The starting design is a 113-residue nanobody (VHH) that sits against a mostly helical surface of an ArsR family transcriptional regulator from Candidatus Lokiarchaeota. All structures and binding effects described here come from computation, not experiment.

Target sequence: MAKLKKWNSIPVENEIISILVKNRGEMLTSDLLRQLSNKYQDFTRTDLDQALFKLEVRSFIFVVSIKKDVSKVEINPRGNFSHQIMAEIRKFTH

Starting design: QVQLQESGGGLVQAGGSLRLSCAASGNTSSISYIGWYRQAPGKEREFVAAILNDGEIIYADSVKGRFTISRDNAKNTVYLQMNSLKPEDTAVYYCASNLGKYWGQGTQVTVSS

The predicted pose of the binder on its target:
């Protein structure tokens, strides 16, 4: 088993949503990776891609390619977020 | 860099089965997950099923219970077993990885009524 990584014991998908909310609903994947890898030991781009994929297929975010290896991650305002998170999302959406 | 190649598409009658394969080659250690998507004429591409590096499997609600995804790591190949096919499953099926950085060429699945 690779070897369970320390971030696996932490709900990183929720962390990503929190980061996005604090940044007006969007962030580049390069910036997300930098923040998460500074905070969590052994967090890699592969780990980010898996977490973003899980969020995307569940319709919490959109991922839009900007250029090679860099995408913009945007909160989907129609996602099924908690009431508290939805209130925050409304502050930066129409 | 990674290449993905789908195979196994074809024509099948409603109620039938097909097994799609997605073979990965190149720098396969950089693959974060393998996902299947499909696109019917005039419709947007939609997610079907995925298997992540940690073994987690995710299905779209429309295929849950009918499709099964699996992986053979020795062959760097992911399979999509499609049972109880319906005409609504008619589409070009694609495998993809790394948030859409790598896509296969697509394989046509046609389900006749």
């Amino acid at each position: 088993m690779a070897k369970l990584k320390k971030w696996n014991s932490i709900p990183v998908e929720n962390e990503i949503i929190s980061i996005l909310v604090k940044n007006r609903g969007e962030m580049l994947t390069s910036d997300l990776l930098r923040q998460l890898s500074n905070k969590y030991q052994d967090f890699t781009r592969t780990d980010l891609d898996q977490a973003l994929f899980k969020l995307e297929v569940r319709s919490f975010i959109f991922v839009v390619s900007i250029k090679k290896d860099v995408s913009k991650v945007e909160i989907n305002p129609r996602g099924n977020f908690s009431h508290q998170i939805m209130a925050e999302i409304r502050k930066f959406t129409h | 860099q990674v290449q993905l190649q789908e195979s196994g598409g074809g024509l099948v009658q409603a109620g039938g089965s097909l097994r799609l394969s997605c073979a990965a080659s190149g720098n396969t250690s950089s693959i974060s997950y393998i996902g299947w998507y499909r696109q019917a004429p005039g419709k947007e591409r939609e997610f079907v099923a995925a298997i992540l590096n940690d073994g987690e499997i995710i299905y779209a609600d429309s295929v849950k219970g009918r499709f099964t995804i699996s992986r053979d790591n020795a062959k760097n190949t992911v399979y999509l077993q499609m049972n109880s096919l319906k005409p609504e499953d008619t589409a070009v099926y694609y495998c993809a990885s790394n948030l859409g950085k790598y896509w296969g060429q697509g394989t046509q699945v046609t389900v006749s009524s």

Numbering is sequential along each chain and follows no antibody scheme. The binder's Tyr33 (CDR1), Phe47 (framework), Ala50 and Leu52 (CDR2) and Leu99 (CDR3) gather around target Phe53. Nearby, binder Ser32 rests on target Thr46, and binder Phe47 and Ile58 cover target Val57. Salt bridges link binder Asp54 to target Lys54, binder Glu56 to target Lys54 and Arg58, and binder Lys101 to target Asp69. This design is the first baseline, and every mutation is made in the binder.

The first design has glycine in place of Asn98, in CDR3, and its predicted hold on the target is tighter. The asparagine only grazes target Asp49, and glycine makes no lasting contact, so the contacts do not explain the gain. Glycine may let the loop settle more comfortably beside binder Leu99. This design becomes the baseline.

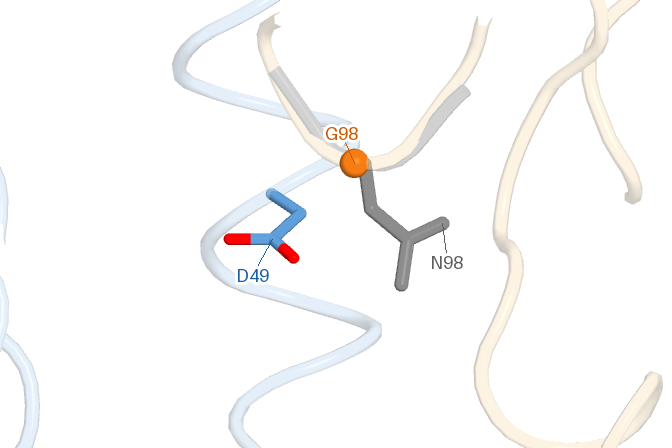
Glycine in place of Asn98 near target Asp49, with the old side chain gray, the new residue orange and the target's residues blue. Here and below, any dashes link polar atoms that lie close in one sampled model; a bond that most other predictions lack is treated as absent in the text.

With tyrosine in place of Leu99, the target is predicted to be engaged far worse than by the baseline. Leucine nestles among target Asp49, Leu52, Phe53 and Val63, whereas the tyrosine variant cannot be placed reliably on the target. The space probably cannot take a larger, rigid ring with a polar tip. Leu99 stays.

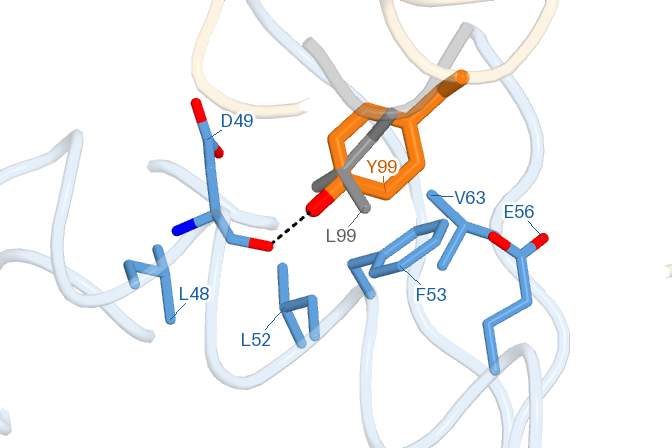
Tyrosine in place of Leu99, with target Asp49, Leu52, Phe53 and Val63 among the residues drawn.

The variant with glycine in place of Glu56, in CDR2, has a modelled grip no tighter or looser than before. The salt bridges to target Lys54 and Arg58 disappear, and glycine supplies no contact of its own. Either they add little in this design or glycine's backbone freedom offsets their loss. The mutation is not kept.

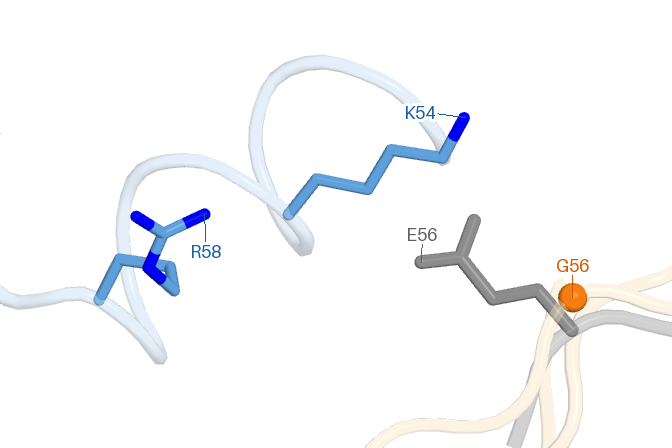
Glycine in place of binder Glu56, beside target Lys54 and Arg58.

In terms of predicted binding, arginine in place of Tyr33 is a large step backward. Tyrosine lies against target Phe53, but with arginine no dependable binding arrangement emerges. A flexible, charged side chain is presumably a poor substitute beside this nonpolar ring. The baseline keeps Tyr33.

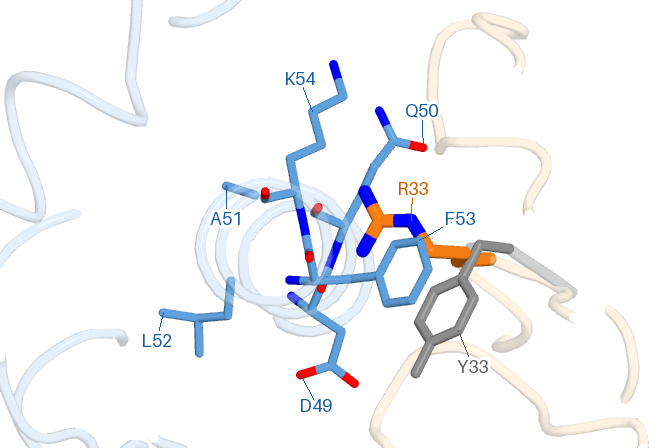
Arginine in place of Tyr33, laid onto the earlier design's pose, with target residues Asp49 through Lys54.

The next mutation is lysine in place of Ser30, in CDR1, and the computed hold is neither tighter nor looser. Both residues merely brush target Thr46, suggesting a position at the rim where extra length and charge can be left to the solvent. Serine is retained.

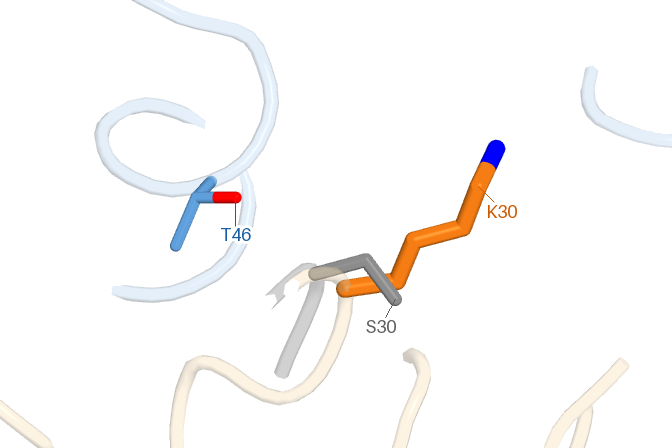
Lysine in place of Ser30, near target Thr46.

With asparagine in place of Lys101, in CDR3, the target is expected to be engaged about as well as by the baseline. The salt bridge to target Asp69 gives way to glancing contacts with target Ser65 and Asp69. This charge pair seems to contribute little, as is common where water competes for both partners. The baseline is unchanged.

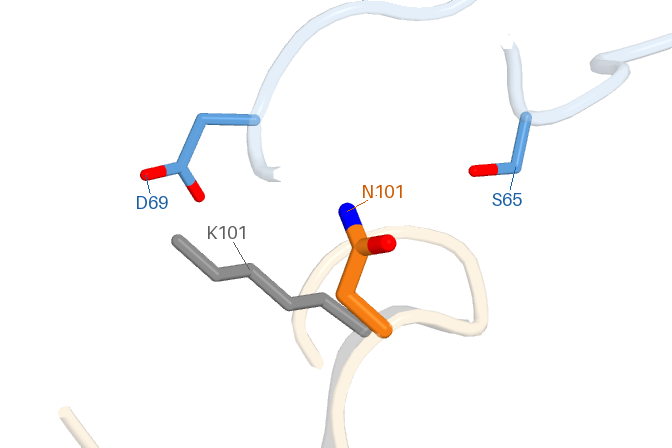
Asparagine in place of Lys101, with target Ser65 and Asp69.

The design with leucine in place of Ser32 has a far looser predicted grip. In the baseline, serine fits against target Thr46 and Gln50 and hydrogen-bonds to the backbone of the latter. With leucine, the binder's placement becomes uncertain. A bulky side chain without a hydroxyl likely prevents CDR1 from approaching the helix so closely, and Ser32 stays.

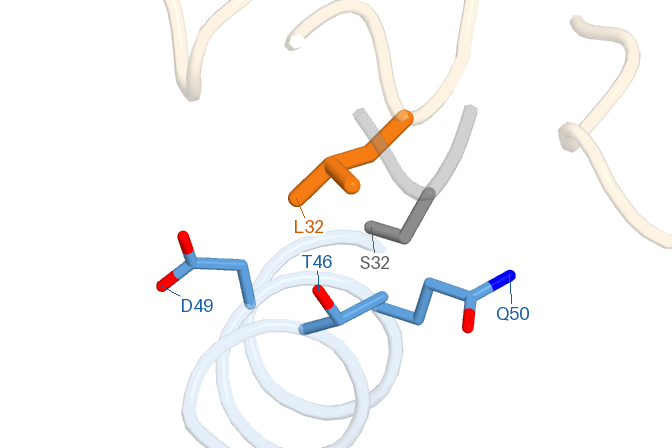
Leucine in place of Ser32, with target Thr46, Asp49 and Gln50.

For computed binding, methionine in place of Leu52, in CDR2, is an improvement over the baseline. Both side chains lie across target Gln50, Phe53 and Lys54, but binder Ile58 now also reaches target Arg58. Methionine is nonpolar like leucine, yet unbranched and more flexible, so it may follow the helix surface better and let its neighbours settle. This design, carrying Gly98 and Met52, becomes the baseline.

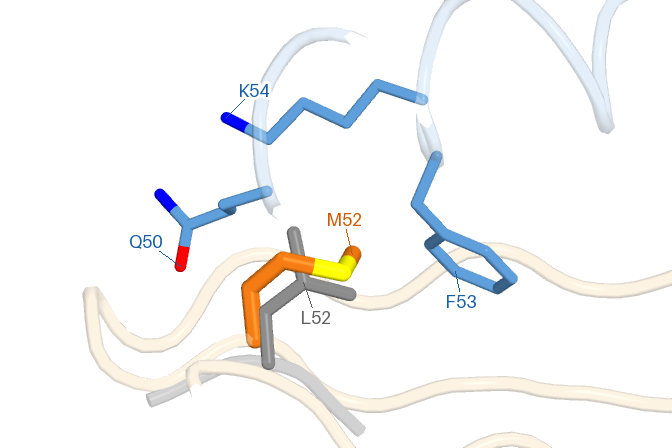
Methionine in place of binder Leu52, with target Gln50, Phe53 and Lys54.

Phenylalanine in place of Tyr33 makes the predicted hold far looser. Either ring rests on target Phe53, so the contacts leave this large loss unexplained. The only chemical difference is the hydroxyl, which may help orient the ring or suit its partly polar surroundings. An aromatic ring alone appears insufficient, and tyrosine is retained.

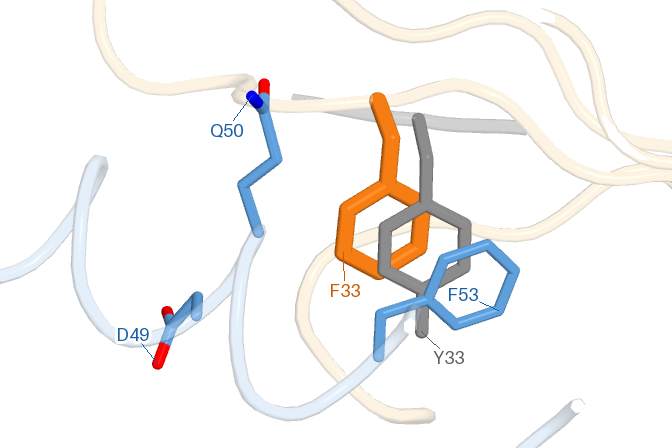
Phenylalanine in place of Tyr33, with target Asp49, Gln50 and Phe53.

With arginine in place of Lys101, modelled engagement of the target is about as good as the baseline's. Arginine keeps the salt bridge to target Asp69 and adds one to target Asp49, but it also comes near the positive charge of target Arg45. Attraction and repulsion may cancel, or, as asparagine suggests, charge here may matter little. Lys101 stays.

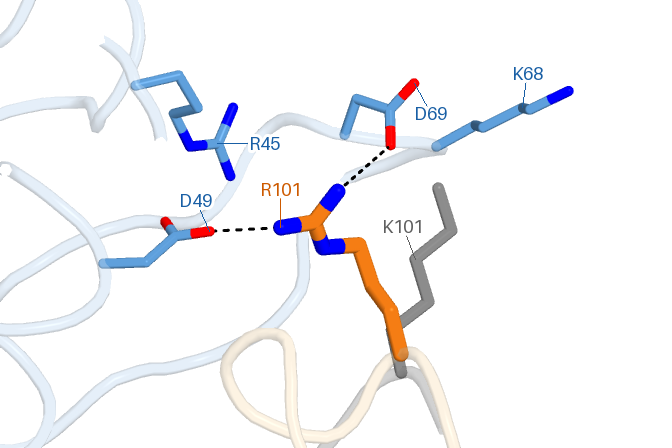
Arginine in place of Lys101, with target Arg45, Asp49, Lys68 and Asp69.

The variant with glutamine in place of Leu99 is predicted to grip far more loosely. Leucine's packing against target Asp49, Leu52 and Phe53 is exchanged for a hydrogen bond to the backbone of target Asp49. Binder Ser32 also loses its hydrogen bond to the backbone of target Thr46, and binder Asp54 its salt bridge to target Lys54. Together with the tyrosine result, this suggests a site that needs both moderate size and nonpolar character. The mutation is dropped.

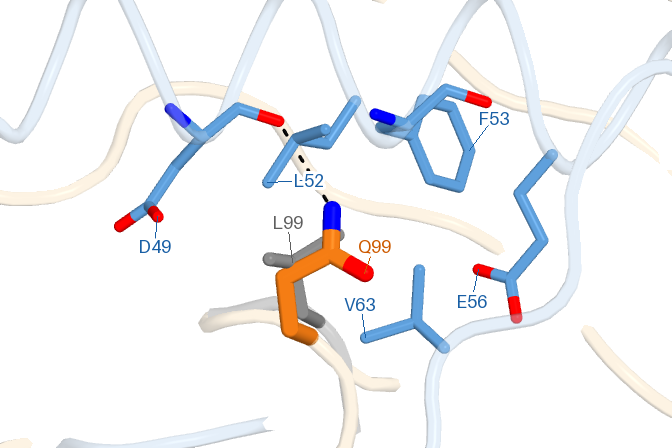
Glutamine in place of Leu99, with target Asp49, Leu52, Phe53, Glu56 and Val63.

In terms of expected binding, glutamine in place of Glu56 is a step backward. The binder's glutamate leans on target Lys54 and pairs with the charges of target Lys54 and Arg58. Glutamine still touches that lysine and hydrogen-bonds to it, but the salt bridges go, as does the contact of binder Ile58 with target Arg58. Since glycine was tolerated before Met52 arrived, the charge may matter more in the present arrangement. Glutamate stays.

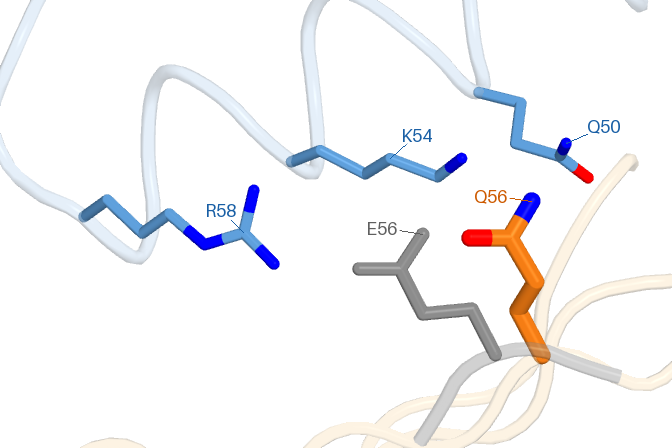
Glutamine in place of binder Glu56, with target Gln50, Lys54 and Arg58.

Another design puts valine in place of Glu56, and the computed hold is looser. Valine keeps none of glutamate's contacts with target Lys54 and Arg58, and binder Ile58 again parts from target Arg58. That packing appeared only with Met52, which could explain why valine and glutamine carry a cost that glycine earlier did not, although glycine is untested on this baseline. Valine is not adopted.

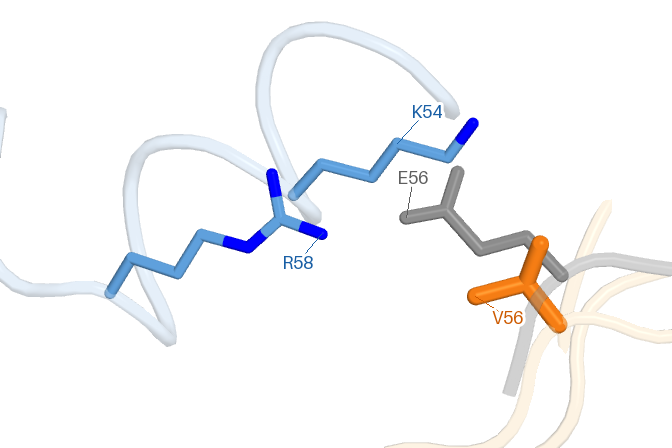
Valine in place of binder Glu56, with target Lys54 and Arg58.

With tyrosine in place of Ala50, predicted engagement is far worse than with the baseline. Alanine's methyl group sits directly against target Phe53, and the variant finds no convincing way to dock. The added ring probably occupies the room that the target's phenylalanine needs. Ala50 is retained.

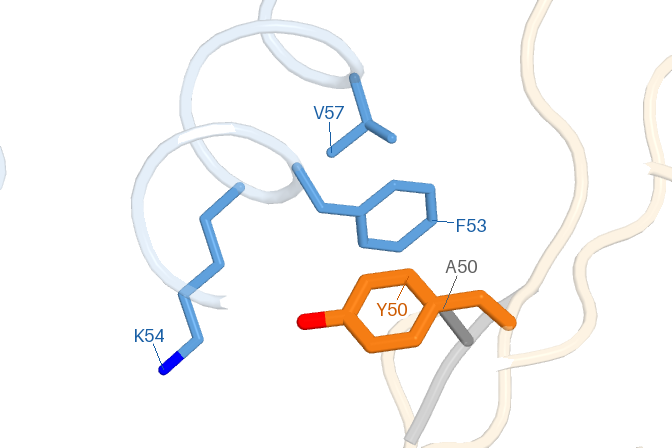
Tyrosine in place of Ala50, with target Phe53, Lys54 and Val57.

The design with tyrosine in place of Asp54, in CDR2, has a much looser modelled grip. Aspartate's salt bridge to target Lys54 is replaced by a ring lying against target Gln50. Binder Glu56 also stops packing against target Lys54, and binder Ile58 against target Arg58. These wider changes suggest that the bulky ring unsettles the loop, which may matter more than the missing charge. Asp54 stays.

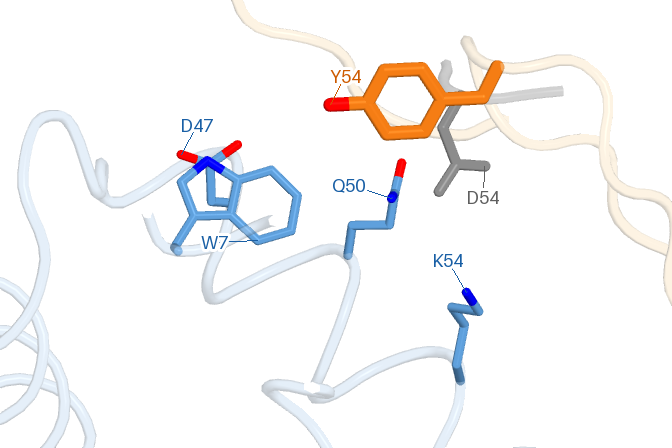
Tyrosine in place of Asp54, with target Trp7, Asp47, Gln50 and Lys54.

For predicted binding, threonine in place of Ile57, in CDR2, is neither a gain nor a loss. Neither residue is in sustained contact with the target. Target Lys54 loses its salt bridge with binder Asp54 and its packing with binder Glu56, so those particular contacts seem dispensable. The baseline stands.

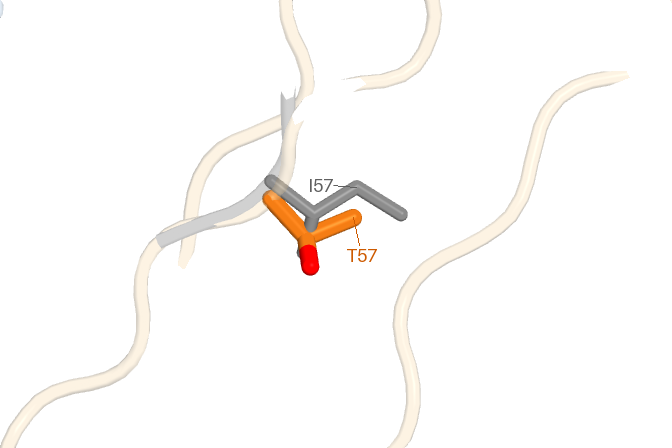
Threonine in place of Ile57, with no target residue near enough to be drawn.

Histidine in place of Gly100, in CDR3, makes the predicted hold tighter. Where glycine has no stable contact, histidine lies against the target's Glu56 and hydrogen-bonds to it. Its ring offers both a flat surface and a donor suited to a carboxylate, which plausibly accounts for the gain. Binder Leu99 also gains contact with target Val63, and binder Ser32 a backbone hydrogen bond to target Gln50, while target Lys54 loses its salt bridge with binder Asp54 and its packing with binder Glu56. His100 joins the baseline.

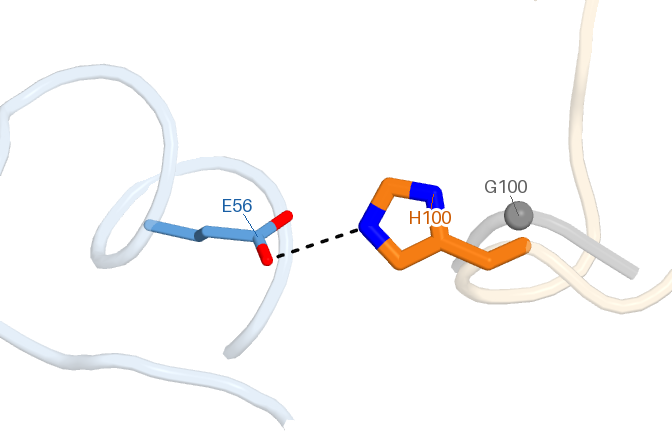
Histidine in place of Gly100, beside target Glu56.

With aspartate in place of Met52, the target is predicted to be engaged far worse. Aspartate touches and hydrogen-bonds to target Gln50 and forms a salt bridge with target Lys54, but gives up methionine's contact with target Phe53. Binder Ser32 loses its packing against target Thr46 and its backbone hydrogen bond to target Gln50, and binder Ile58 leaves target Arg58. The new polar contacts apparently cannot repay the loss of nonpolar cover. Met52 stays.

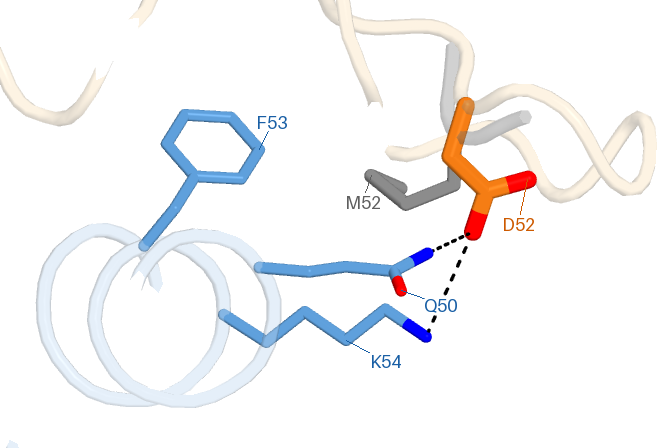
Aspartate in place of Met52, with target Gln50, Phe53 and Lys54.

The best design overall combines methionine in place of Leu52, glycine in place of Asn98 and histidine in place of Gly100. It is predicted to bind far better than the starting design, and its interface is modelled with confidence.

Final design: QVQLQESGGGLVQAGGSLRLSCAASGNTSSISYIGWYRQAPGKEREFVAAIMNDGEIIYADSVKGRFTISRDNAKNTVYLQMNSLKPEDTAVYYCASGLHKYWGQGTQVTVSS

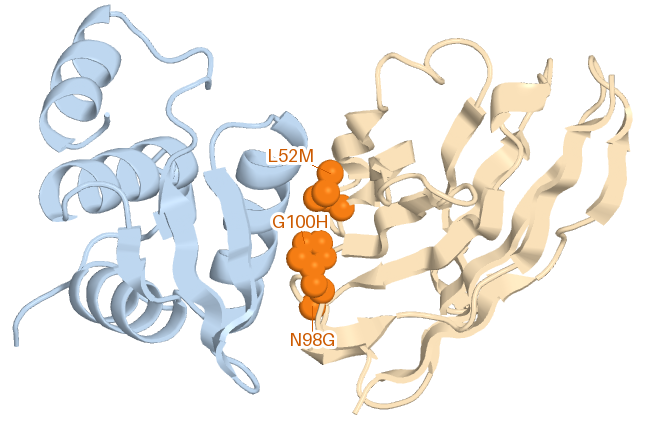
The whole final complex, with the target pale blue, the binder pale orange and the side chains that differ from the start as orange spheres.

The predictions favor a binder that encloses target Phe53 with closely fitted, largely nonpolar side chains. On the binder, that means tyrosine with its hydroxyl at 33, a small residue such as alanine at 50, methionine ahead of leucine at 52, and leucine at 99. Binder Phe47 and Ile58 extend this patch over target Val57, though neither is tested by mutation. Around this core, the favored binder has a small serine at 32 against target Thr46 and Gln50, glycine at 98, and histidine at 100 to meet target Glu56. With Met52 present, it also keeps glutamate at 56, facing target Lys54 and Arg58.

Binder positions 30, 57 and 101 accept the substitutions tried without predicted benefit. The changes to avoid are added bulk at binder positions 32, 50, 54 and 99, replacement of Tyr33 even by phenylalanine, and trading nonpolar packing at 52 or 99 for a hydrogen bond or salt bridge.